# Tuning a minibinder against a DUF302 protein

The target is a DUF302 domain-containing protein from Pseudomonadota: MPTMADDTVLVTVSNSDFRTAHDGLVEAIESEGLVVGSILPFRDMLARTAVGGGAIPYGEAEIIQFCSSLLAAELVREDPRQLTLCPLSIALYSLAENPTGIHLAYRSPGDSTAGRRRAESLLQRIVRRAAELARLRW

The starting design is an 82-residue helical minibinder: SDLERVASILRFLMRRKGGEEKKNEIVEKLIEKYGEELVENAVKEAAKFLGRRGLESLRRKGFSEKIVKIYEKALEEEEKKQ

Co-folded model of the target and the binder:
Amino acid sequence: MPTMADDTVLVTVSNSDFRTAHDGLVEAIESEGLVVGSILPFRDMLARTAVGGGAIPYGEAEIIQFCSSLLAAELVREDPRQLTLCPLSIALYSLAENPTGIHLAYRSPGDSTAGRRRAESLLQRIVRRAAELARLRW
Amino acid sequence: SDLERVASILRFLMRRKGGEEKKNEIVEKLIEKYGEELVENAVKEAAKFLGRRGLESLRRKGFSEKIVKIYEKALEEEEKKQ
């Protein structure tokens, strides 16, 4: 049976490392005039729980959250239910078996409103820039 | 824009530890691709963003003296606006 297309957008950078990609993603967010709001150390959170302590697929995993107040204002003005899109989040991870393959992923806000298209465009620019920076490894 | 892209690359290099020879190599490639004037303007943009903190990083991180002087001049110009 075919499944519905997943709304996850994924970009993979080969031959990088997690710290380089992390620094690249933070820079990419800042280059848009934004500030990182929080960084959730997700692999560590999974490792600390009894449920998550077994087979953890990640070598490293973080969820990086950030806000654009102008974009948030537009989104909630369009529809107050669009608060669920705030803050924007990008997952950064490596799989345990391939520590030099770094993945950047986000859930697409879709294109049903101007605010959602703007959020999607922002996320795409950030991830593209972060991937470019992650390739400048040493 | 190209200016913003190059400025972002420069800020990224400034936050990374080590790799001074590689950093200078990357800056040389940026000059080759985008031209010296754009790269100098991007250094000025990085100075506005990072301020005095960025200058300390540049000195400790082995950037060329030319880049450091451009950064210092941009800082002095920003400080005159205060």
């Amino acid at each position: 049976m075919p499944t519905m297309a997943d709304d996850t957008v994924l970009v993979t950078v080969s031959n990088s490392d997690f710290r380089t990609a992390h620094d690249g993603l933070v820079e990419a967010i800042e280059s848009e005039g934004l500030v990182v709001g929080s960084i959730l150390p997700f692999r560590d959170m999974l490792a600390r729980t009894a449920v998550g302590g077994g087979a953890i697929p990640y070598g490293e995993a973080e969820i990086i959250q950030f806000c654009s107040s102008l974009l948030a204002a537009e989104l909630v003005r369009e529809d107050p239910r669009q608060l669920t899109l705030c803050p924007l989040s990008i997952a950064l991870y490596s799989l345990a078996e391939n520590p030099t393959g770094i993945h950047l992923a986000y859930r697409s806000p879709g294109d049903s409103t101007a605010g959602r298209r703007r959020a999607e465009s922002l996320l795409q620019r950030i991830v593209r820039r972060a991937a470019e920076l992650a390739r400048l490894r040493w | 824009s190209d200016l913003e892209r190059v400025a972002s690359i420069l800020r990224f290099l400034m936050r990374r530890k080590g790799g001074e020879e590689k950093k200078n190599e990357i800056v040389e490639k940026l000059i080759e691709k985008y031209g010296e004037e754009l790269v100098e303007n991007a250094v000025k943009e990085a100075a506005k963003f990072l301020g005095r903190r960025g200058l300390e990083s540049l000195r400790r991180k082995g950037f060329s003296e030319k880049i450091v002087k451009i950064y210092e001049k941009a800082l002095e110009e920003e400080e005159k606006k205060q």

The site spans two helical stretches of the target and its tail. One stretch carries the acidic D23, E27 and E30, the other carries R129, E132 and L133, and the tail holds L136 and W138. The binder meets them with helix 1, the following loop and the start of helix 2.

All structures and binding changes here are computed, not measured. Each mutant is made from the best design so far, called the baseline, and compared with it.

## Helix 1 and its neighboring loop

The first mutant changes K to P at position 17, in the loop, and Y to F at position 71, in helix 4. The backbone of K17 hydrogen-bonds to target W138, while Y71 has no lasting target contact. Predicted affinity improves, and both mutations enter the baseline. P17 only grazes W138 and F71 stays off the target, so the contacts do not explain the gain. Proline may help by stiffening the loop.

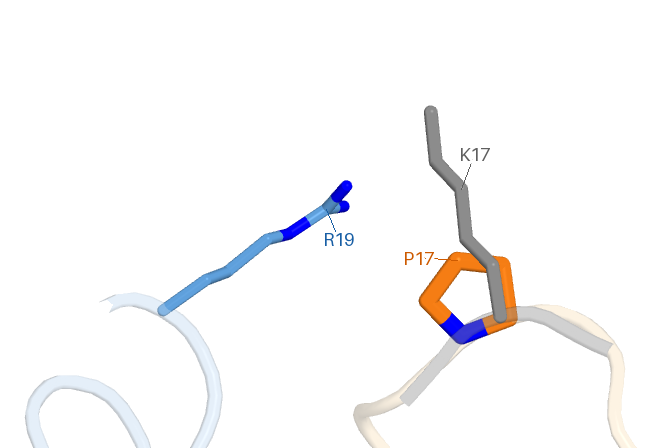
K to P at position 17 near target R19, with the old side chain gray, the new one orange and target residues blue. The close-ups each come from a single predicted structure, whose polar contacts are dashed; a bond that most other predictions lack is treated as absent in the text.

Next come R to M at position 5 and S to D at position 8, both in helix 1. R5 forms a salt bridge with target E132, and S8 hydrogen-bonds to target R129. The modelled effect is a sharp reduction in binding, and the baseline stands. No reliable bound arrangement emerges. Methionine cannot form a salt bridge, and aspartate may be repelled by target E27, so either could be responsible.

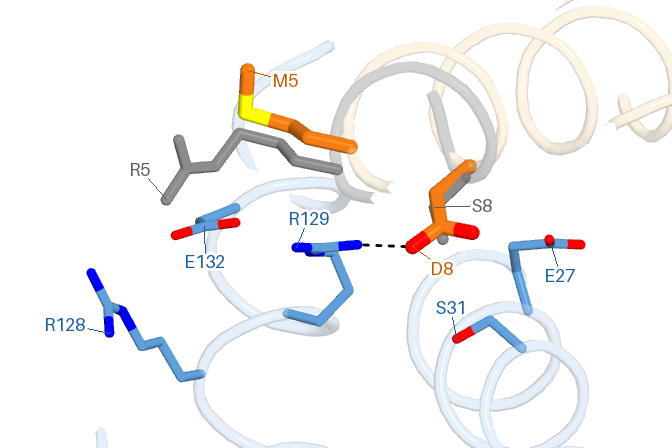
R to M at position 5 and S to D at position 8, with target E27, R129 and E132.

In helix 3, a mutant pairs L to F at position 38 with F to L at position 49. Neither original residue steadily touches the target. The computed verdict is favorable, and both mutations are kept. F38 makes no lasting contact, L49 brushes target E30 and S31, and binder S8 regains the packing against target E27 that it lost in the first mutant. The smaller leucine may let helix 1 settle better, though F38 could also contribute.

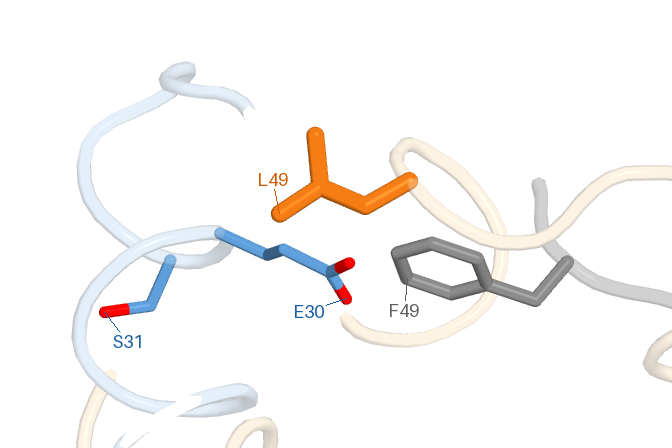
F to L at position 49 beside target E30 and S31, with the old binder laid onto the new pose.

Another mutant makes S to H at position 8 and R to H at position 15. S8 now hydrogen-bonds to target E27 and R129, and R15 forms salt bridges with target E27 and E30. This mutant is expected to bind far more weakly than the baseline and is dropped. Its position on the target is uncertain. Histidine may crowd the space that serine fits and, being mostly uncharged, is probably a poor substitute for arginine.

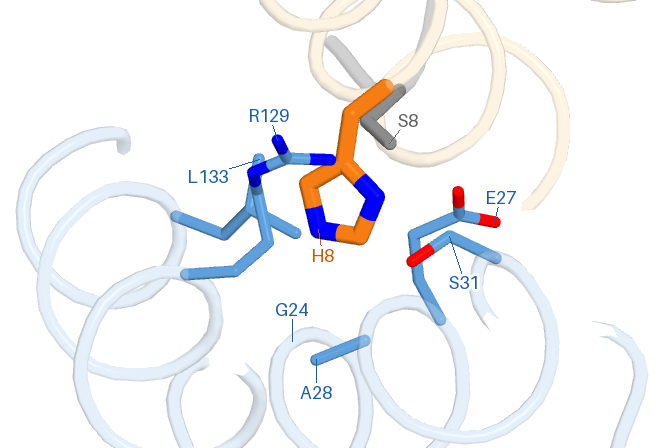
S to H at position 8, laid onto the earlier design's pose, near target E27, R129 and L133.

G to N at position 19 comes with E to K at position 77. In the loop, G19 lightly touches target W138, while E77 in helix 4 has no steady contact. With these in place, the binder is predicted to underperform the baseline, which stays. N19 rests against W138 and K77 remains off the target, but the backbone hydrogen bond to W138 that binder P17 makes in the current baseline disappears. Glycine may allow a loop shape that supports this bond.

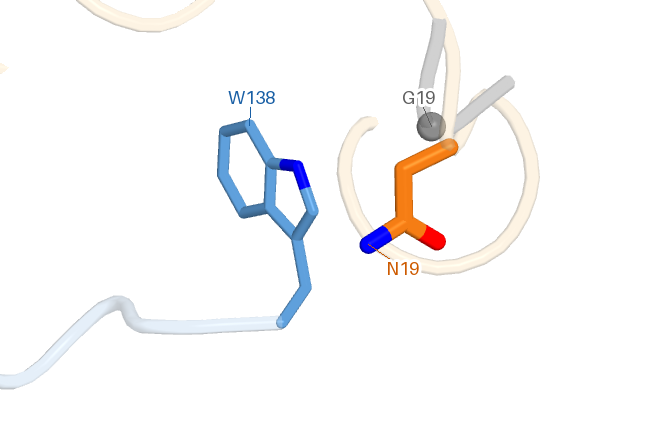
G to N at position 19, with target W138.

## The contact face and the scaffold around it

Within helix 1, the next mutant has L to V at position 3 and M to I at position 14. Neither old side chain holds a target contact. The pair leaves the design a stronger binder in the prediction, and it becomes the baseline. V3 and I14 do not engage the target either, so any benefit is presumably indirect, perhaps through the binder's own packing.

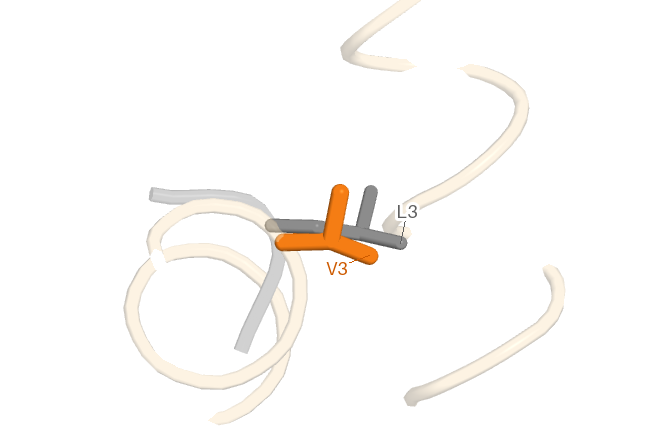
L to V at position 3, with no target residue close enough to draw.

L to A at position 58 and K to R at position 61 alter loop residues that have no regular partner on the target. Predicted affinity is about maintained, and the baseline is unchanged. A58 and R61 also lack partners, which may be why the swaps matter little.

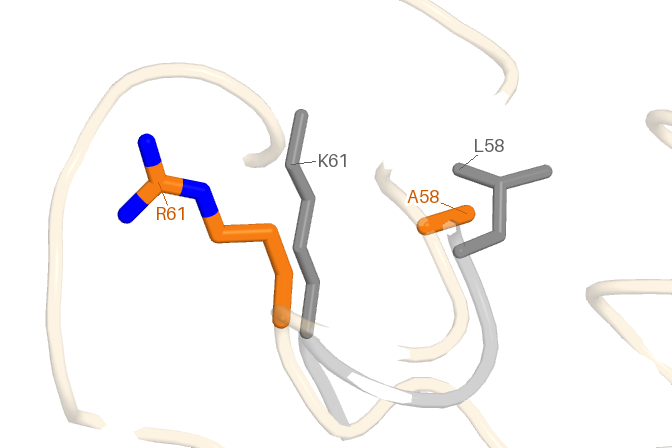
L to A at position 58 and K to R at position 61, with no target residue in range.

R to L at position 11 is combined with I to F at position 26. R11 packs against target E27 and forms a salt bridge with it, and I26 in helix 2 lies against target L136. The computed effect is to reduce binding greatly, so neither is kept. The mutant cannot be placed with confidence. Losing the charge beside E27 is a plausible cause, although the bulkier F26 may add to it.

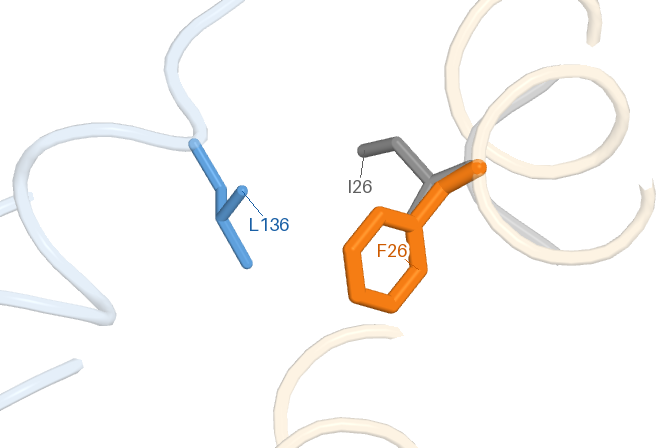
I to F at position 26, laid onto the earlier design's pose, with target L136.

A further mutant joins K to R at position 44, in helix 3, to L to A at position 58. Both original residues lie outside the interface. The predicted verdict is neutral, and the baseline stays. The replacements also make no steady contact, and arginine preserves lysine's charge.

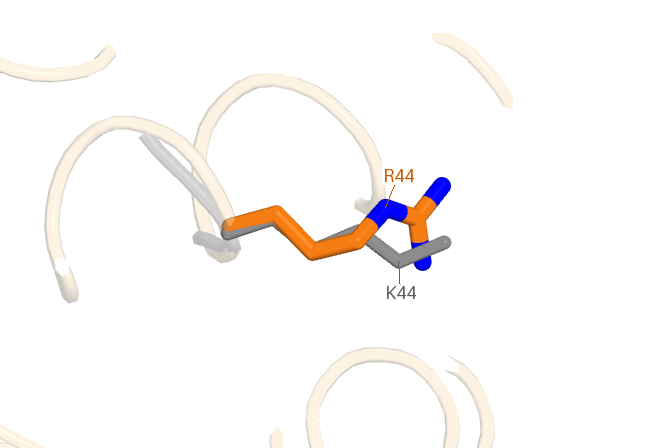
K to R at position 44, with no target residue near enough to show.

L to A at position 58 is then paired with R to K at position 60, another loop position without a stable target contact. Binding is expected to be on par with the baseline, and neither mutation is adopted. Neither new residue engages the target. Given the similar results in different pairings, the leucine side chain at position 58 seems dispensable.

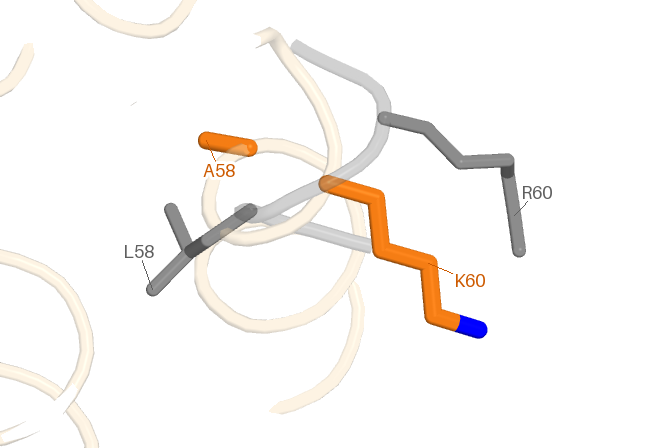
L to A at position 58 and R to K at position 60, with no target residue in range.

## Contacts with the target's helices and tail

The next mutations are R to K at position 5 and K to D at position 22. R5 lies against target R129 and forms its salt bridge with E132, while K22 leans on target W138. With both in place, the binder is predicted to fall far short of the baseline, which is retained. No dependable complex is found. Lysine keeps the charge but may lack arginine's reach, and the short aspartate probably cannot cover a tryptophan ring as lysine does.

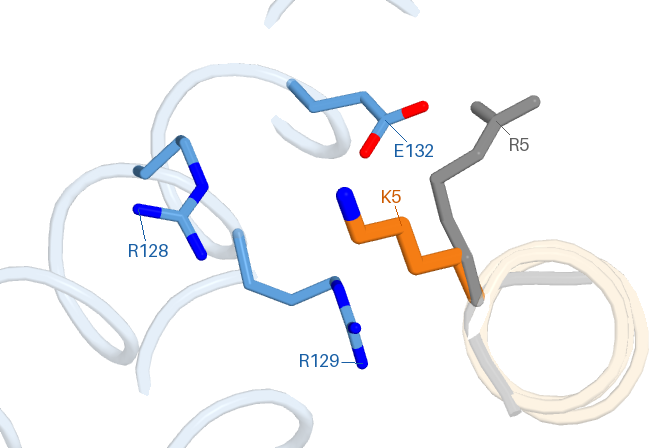
R to K at position 5, laid onto the earlier design's pose, with target R128, R129 and E132.

R to H at position 11 accompanies F to N at position 12. R11 pairs with target E27, and F12 nestles against target D23, G24, L133 and L136. The mutations leave a much weaker predicted binder, with no trustworthy placement, and are discarded. Histidine probably weakens the charge pairing, while a small polar asparagine would leave a largely nonpolar patch uncovered.

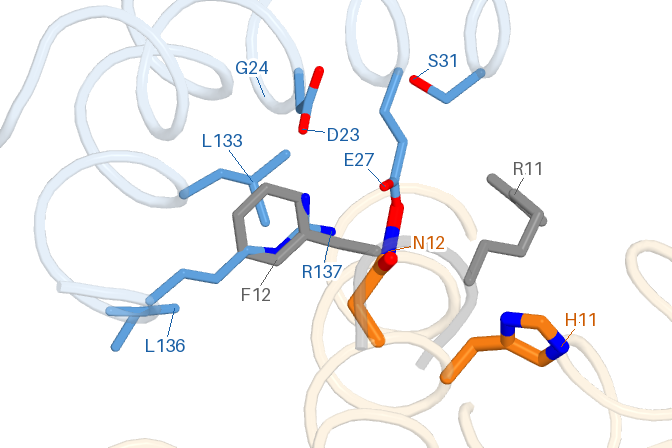
R to H at position 11 and F to N at position 12, with target D23, G24, E27, L133 and L136.

Two loops change with P to L at position 17 and S to P at position 57. The P17 backbone hydrogen-bonds to target W138, whereas S57 has no steady contact. Computed affinity worsens greatly, and the baseline holds. L17 merely skims target L136 and lacks the hydrogen bond, P57 stays off the target, and binder R5 stops packing against target E132. This fits a role for P17 in shaping its loop, but a new proline at position 57 could also distort the binder.

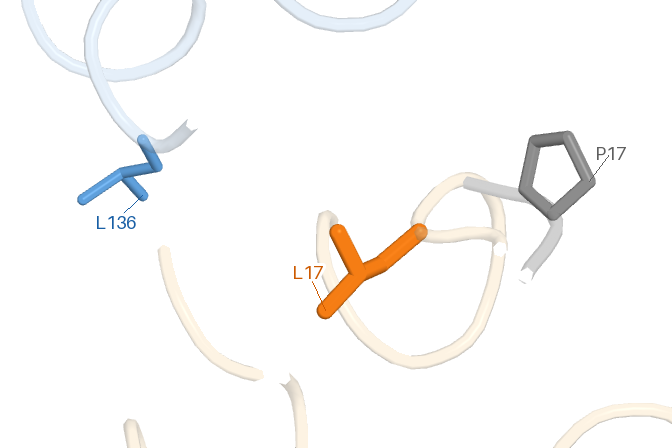
P to L at position 17 near target L136, with the old binder laid onto the new pose.

Another mutant carries F to Y at position 12 and K to R at position 22. F12 spans the target surface from G24 to L136, and K22 lies on target W138. The modelled effect is a steep loss of binding, and neither mutation is retained. The bound geometry is unresolved. Tyrosine's hydroxyl may not fit where phenylalanine sits, or arginine may sit poorly on W138. Even chemically similar replacements can be costly in these predictions.

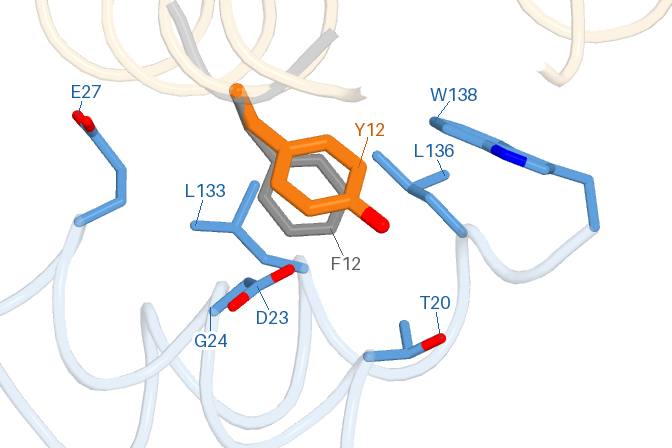
F to Y at position 12, laid onto the earlier design's pose, among target D23, G24, L133 and L136.

I to F at position 26 returns, now with L to F at position 49. I26 contacts target L136, and L49 brushes target E30 and S31. The computed verdict is unfavorable, so the baseline remains. F26 reaches both L136 and W138, but F49 has no steady contact and binder R16 no longer packs against target D23. Either ring might shift the binder slightly. Since a complex is still modelled with F26 here, the earlier, larger loss may owe more to replacing R11.

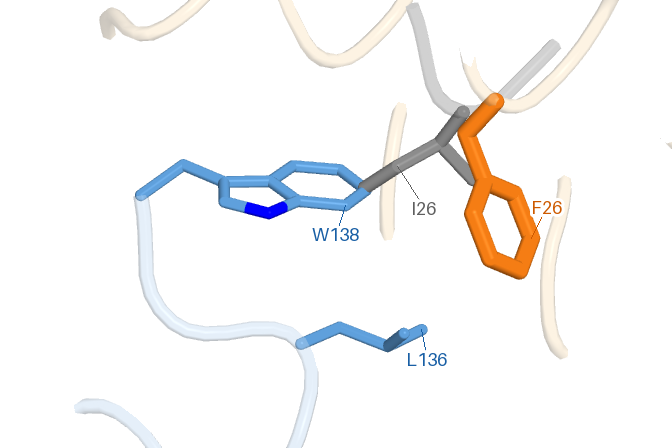
I to F at position 26, with target L136 and W138.

S to W at position 8 is tested with F to L at position 12. S8 hydrogen-bonds to target E27 and R129, and F12 covers the neighboring patch around target G24 and L133. The mutant is expected to bind far more weakly and is set aside. It finds no convincing position on the target. Tryptophan is probably too large for serine's place, and leucine may fill less of the patch than an aromatic ring does.

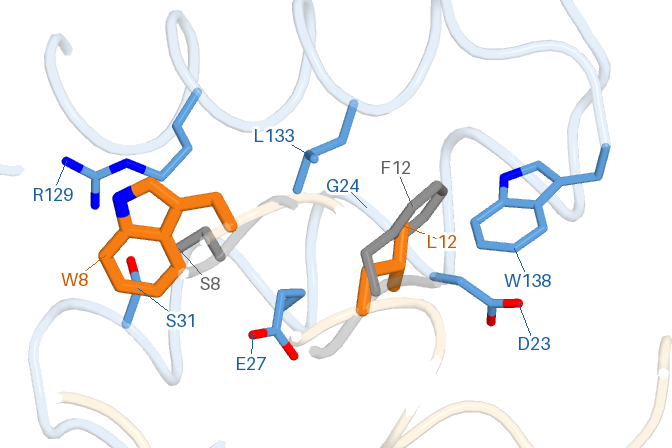
S to W at position 8 and F to L at position 12, with target G24, E27, R129 and L133.

## Charged positions in and around the interface

K to R at position 44 and R to K at position 60 now appear together. Neither original residue has a lasting target contact. With these swaps, the binder is predicted to roughly match the baseline, which is kept. Both positions remain positive and outside the interface, so the target probably encounters much the same surface.

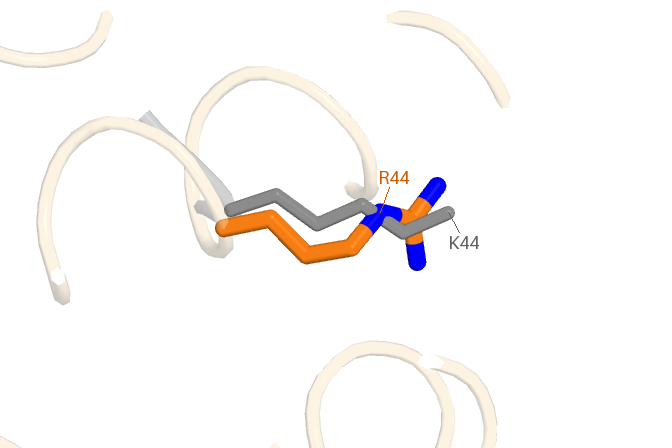
K to R at position 44, with no target residue close enough to draw.

R to Q at position 16 comes with G to F at position 19. R16 hydrogen-bonds to target T20, forms a salt bridge with D23 and packs against W138, which binder G19 also grazes. The mutations leave a far weaker binder by prediction and are not carried forward. No clear binding mode emerges. Glutamine gives up charge and length, and phenylalanine may strain a loop that suits glycine.

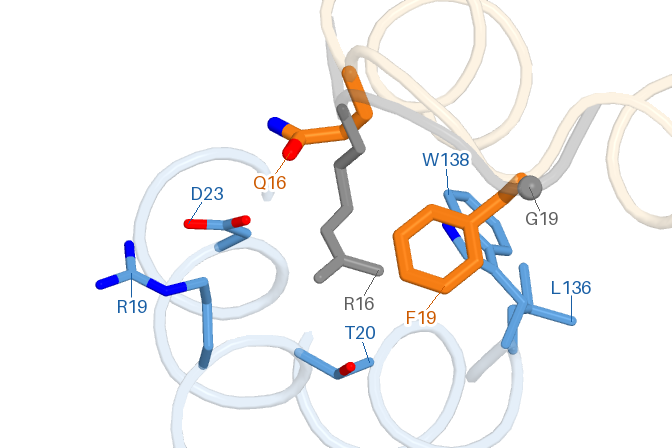
R to Q at position 16 and G to F at position 19, laid onto the earlier design's pose, with target T20, D23 and W138.

R to E at position 15 is paired with R to Q at position 16. R15 forms salt bridges with target E27 and E30, and R16 with target D23. Predicted affinity worsens sharply, leaving the baseline in place. The new contacts cannot be read with confidence. Removing both positive charges and facing an acidic surface with glutamate likely turns attraction into repulsion.

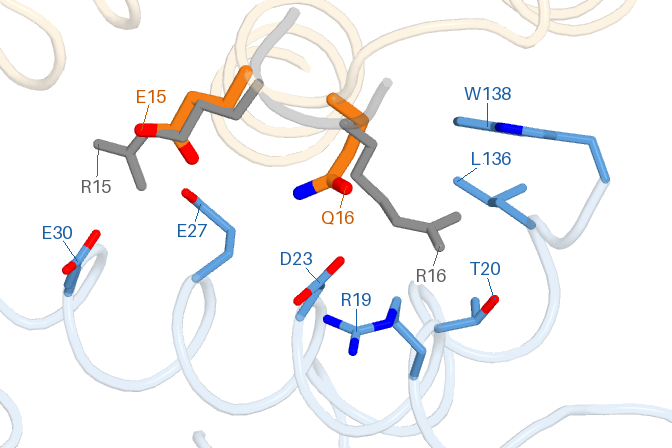
R to E at position 15 and R to Q at position 16, laid onto the earlier design's pose, with target D23, E27 and E30.

## The whole interface

The best design overall is: SDVERVASILRFLIRRPGGEEKKNEIVEKLIEKYGEEFVENAVKEAAKLLGRRGLESLRRKGFSEKIVKIFEKALEEEEKKQ

It is predicted to bind far better than the start and carries V3, I14, P17, F38, L49 and F71. These arrive in pairs, so none earns individual credit, and most make no steady target contact.

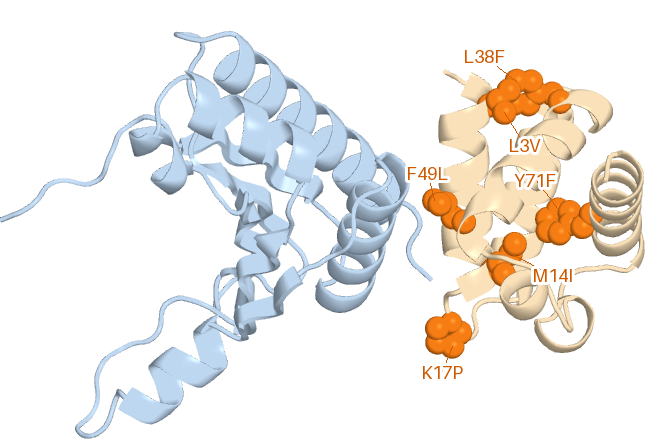
The final complex, with the target pale blue, the binder pale orange and side chains that differ from the start as orange spheres.

The predictions favor a binder that meets the target's acids with arginines: R5 against E132, R11 against E27, R15 against E27 and E30, and R16 against D23. They also favor a small hydrogen-bonding serine at position 8, between target E27 and R129, and phenylalanine at position 12, over target G24, L133 and L136. At the tail, the nonpolar binder residues I9 and I26 cover target L136, while binder L13 and the long side chains of R16, K22 and K23 surround target W138, beside a loop containing P17 and G19.

Because the mutations are paired, each single-position preference is an inference. Taken together, the predictions argue against removing or reversing the interface's positive charges, putting bulk or an acid at position 8, replacing F12 or K22 even with close relatives, and altering the loop's proline or glycine. They favor preserving this contact face and adjusting the scaffold that supports it.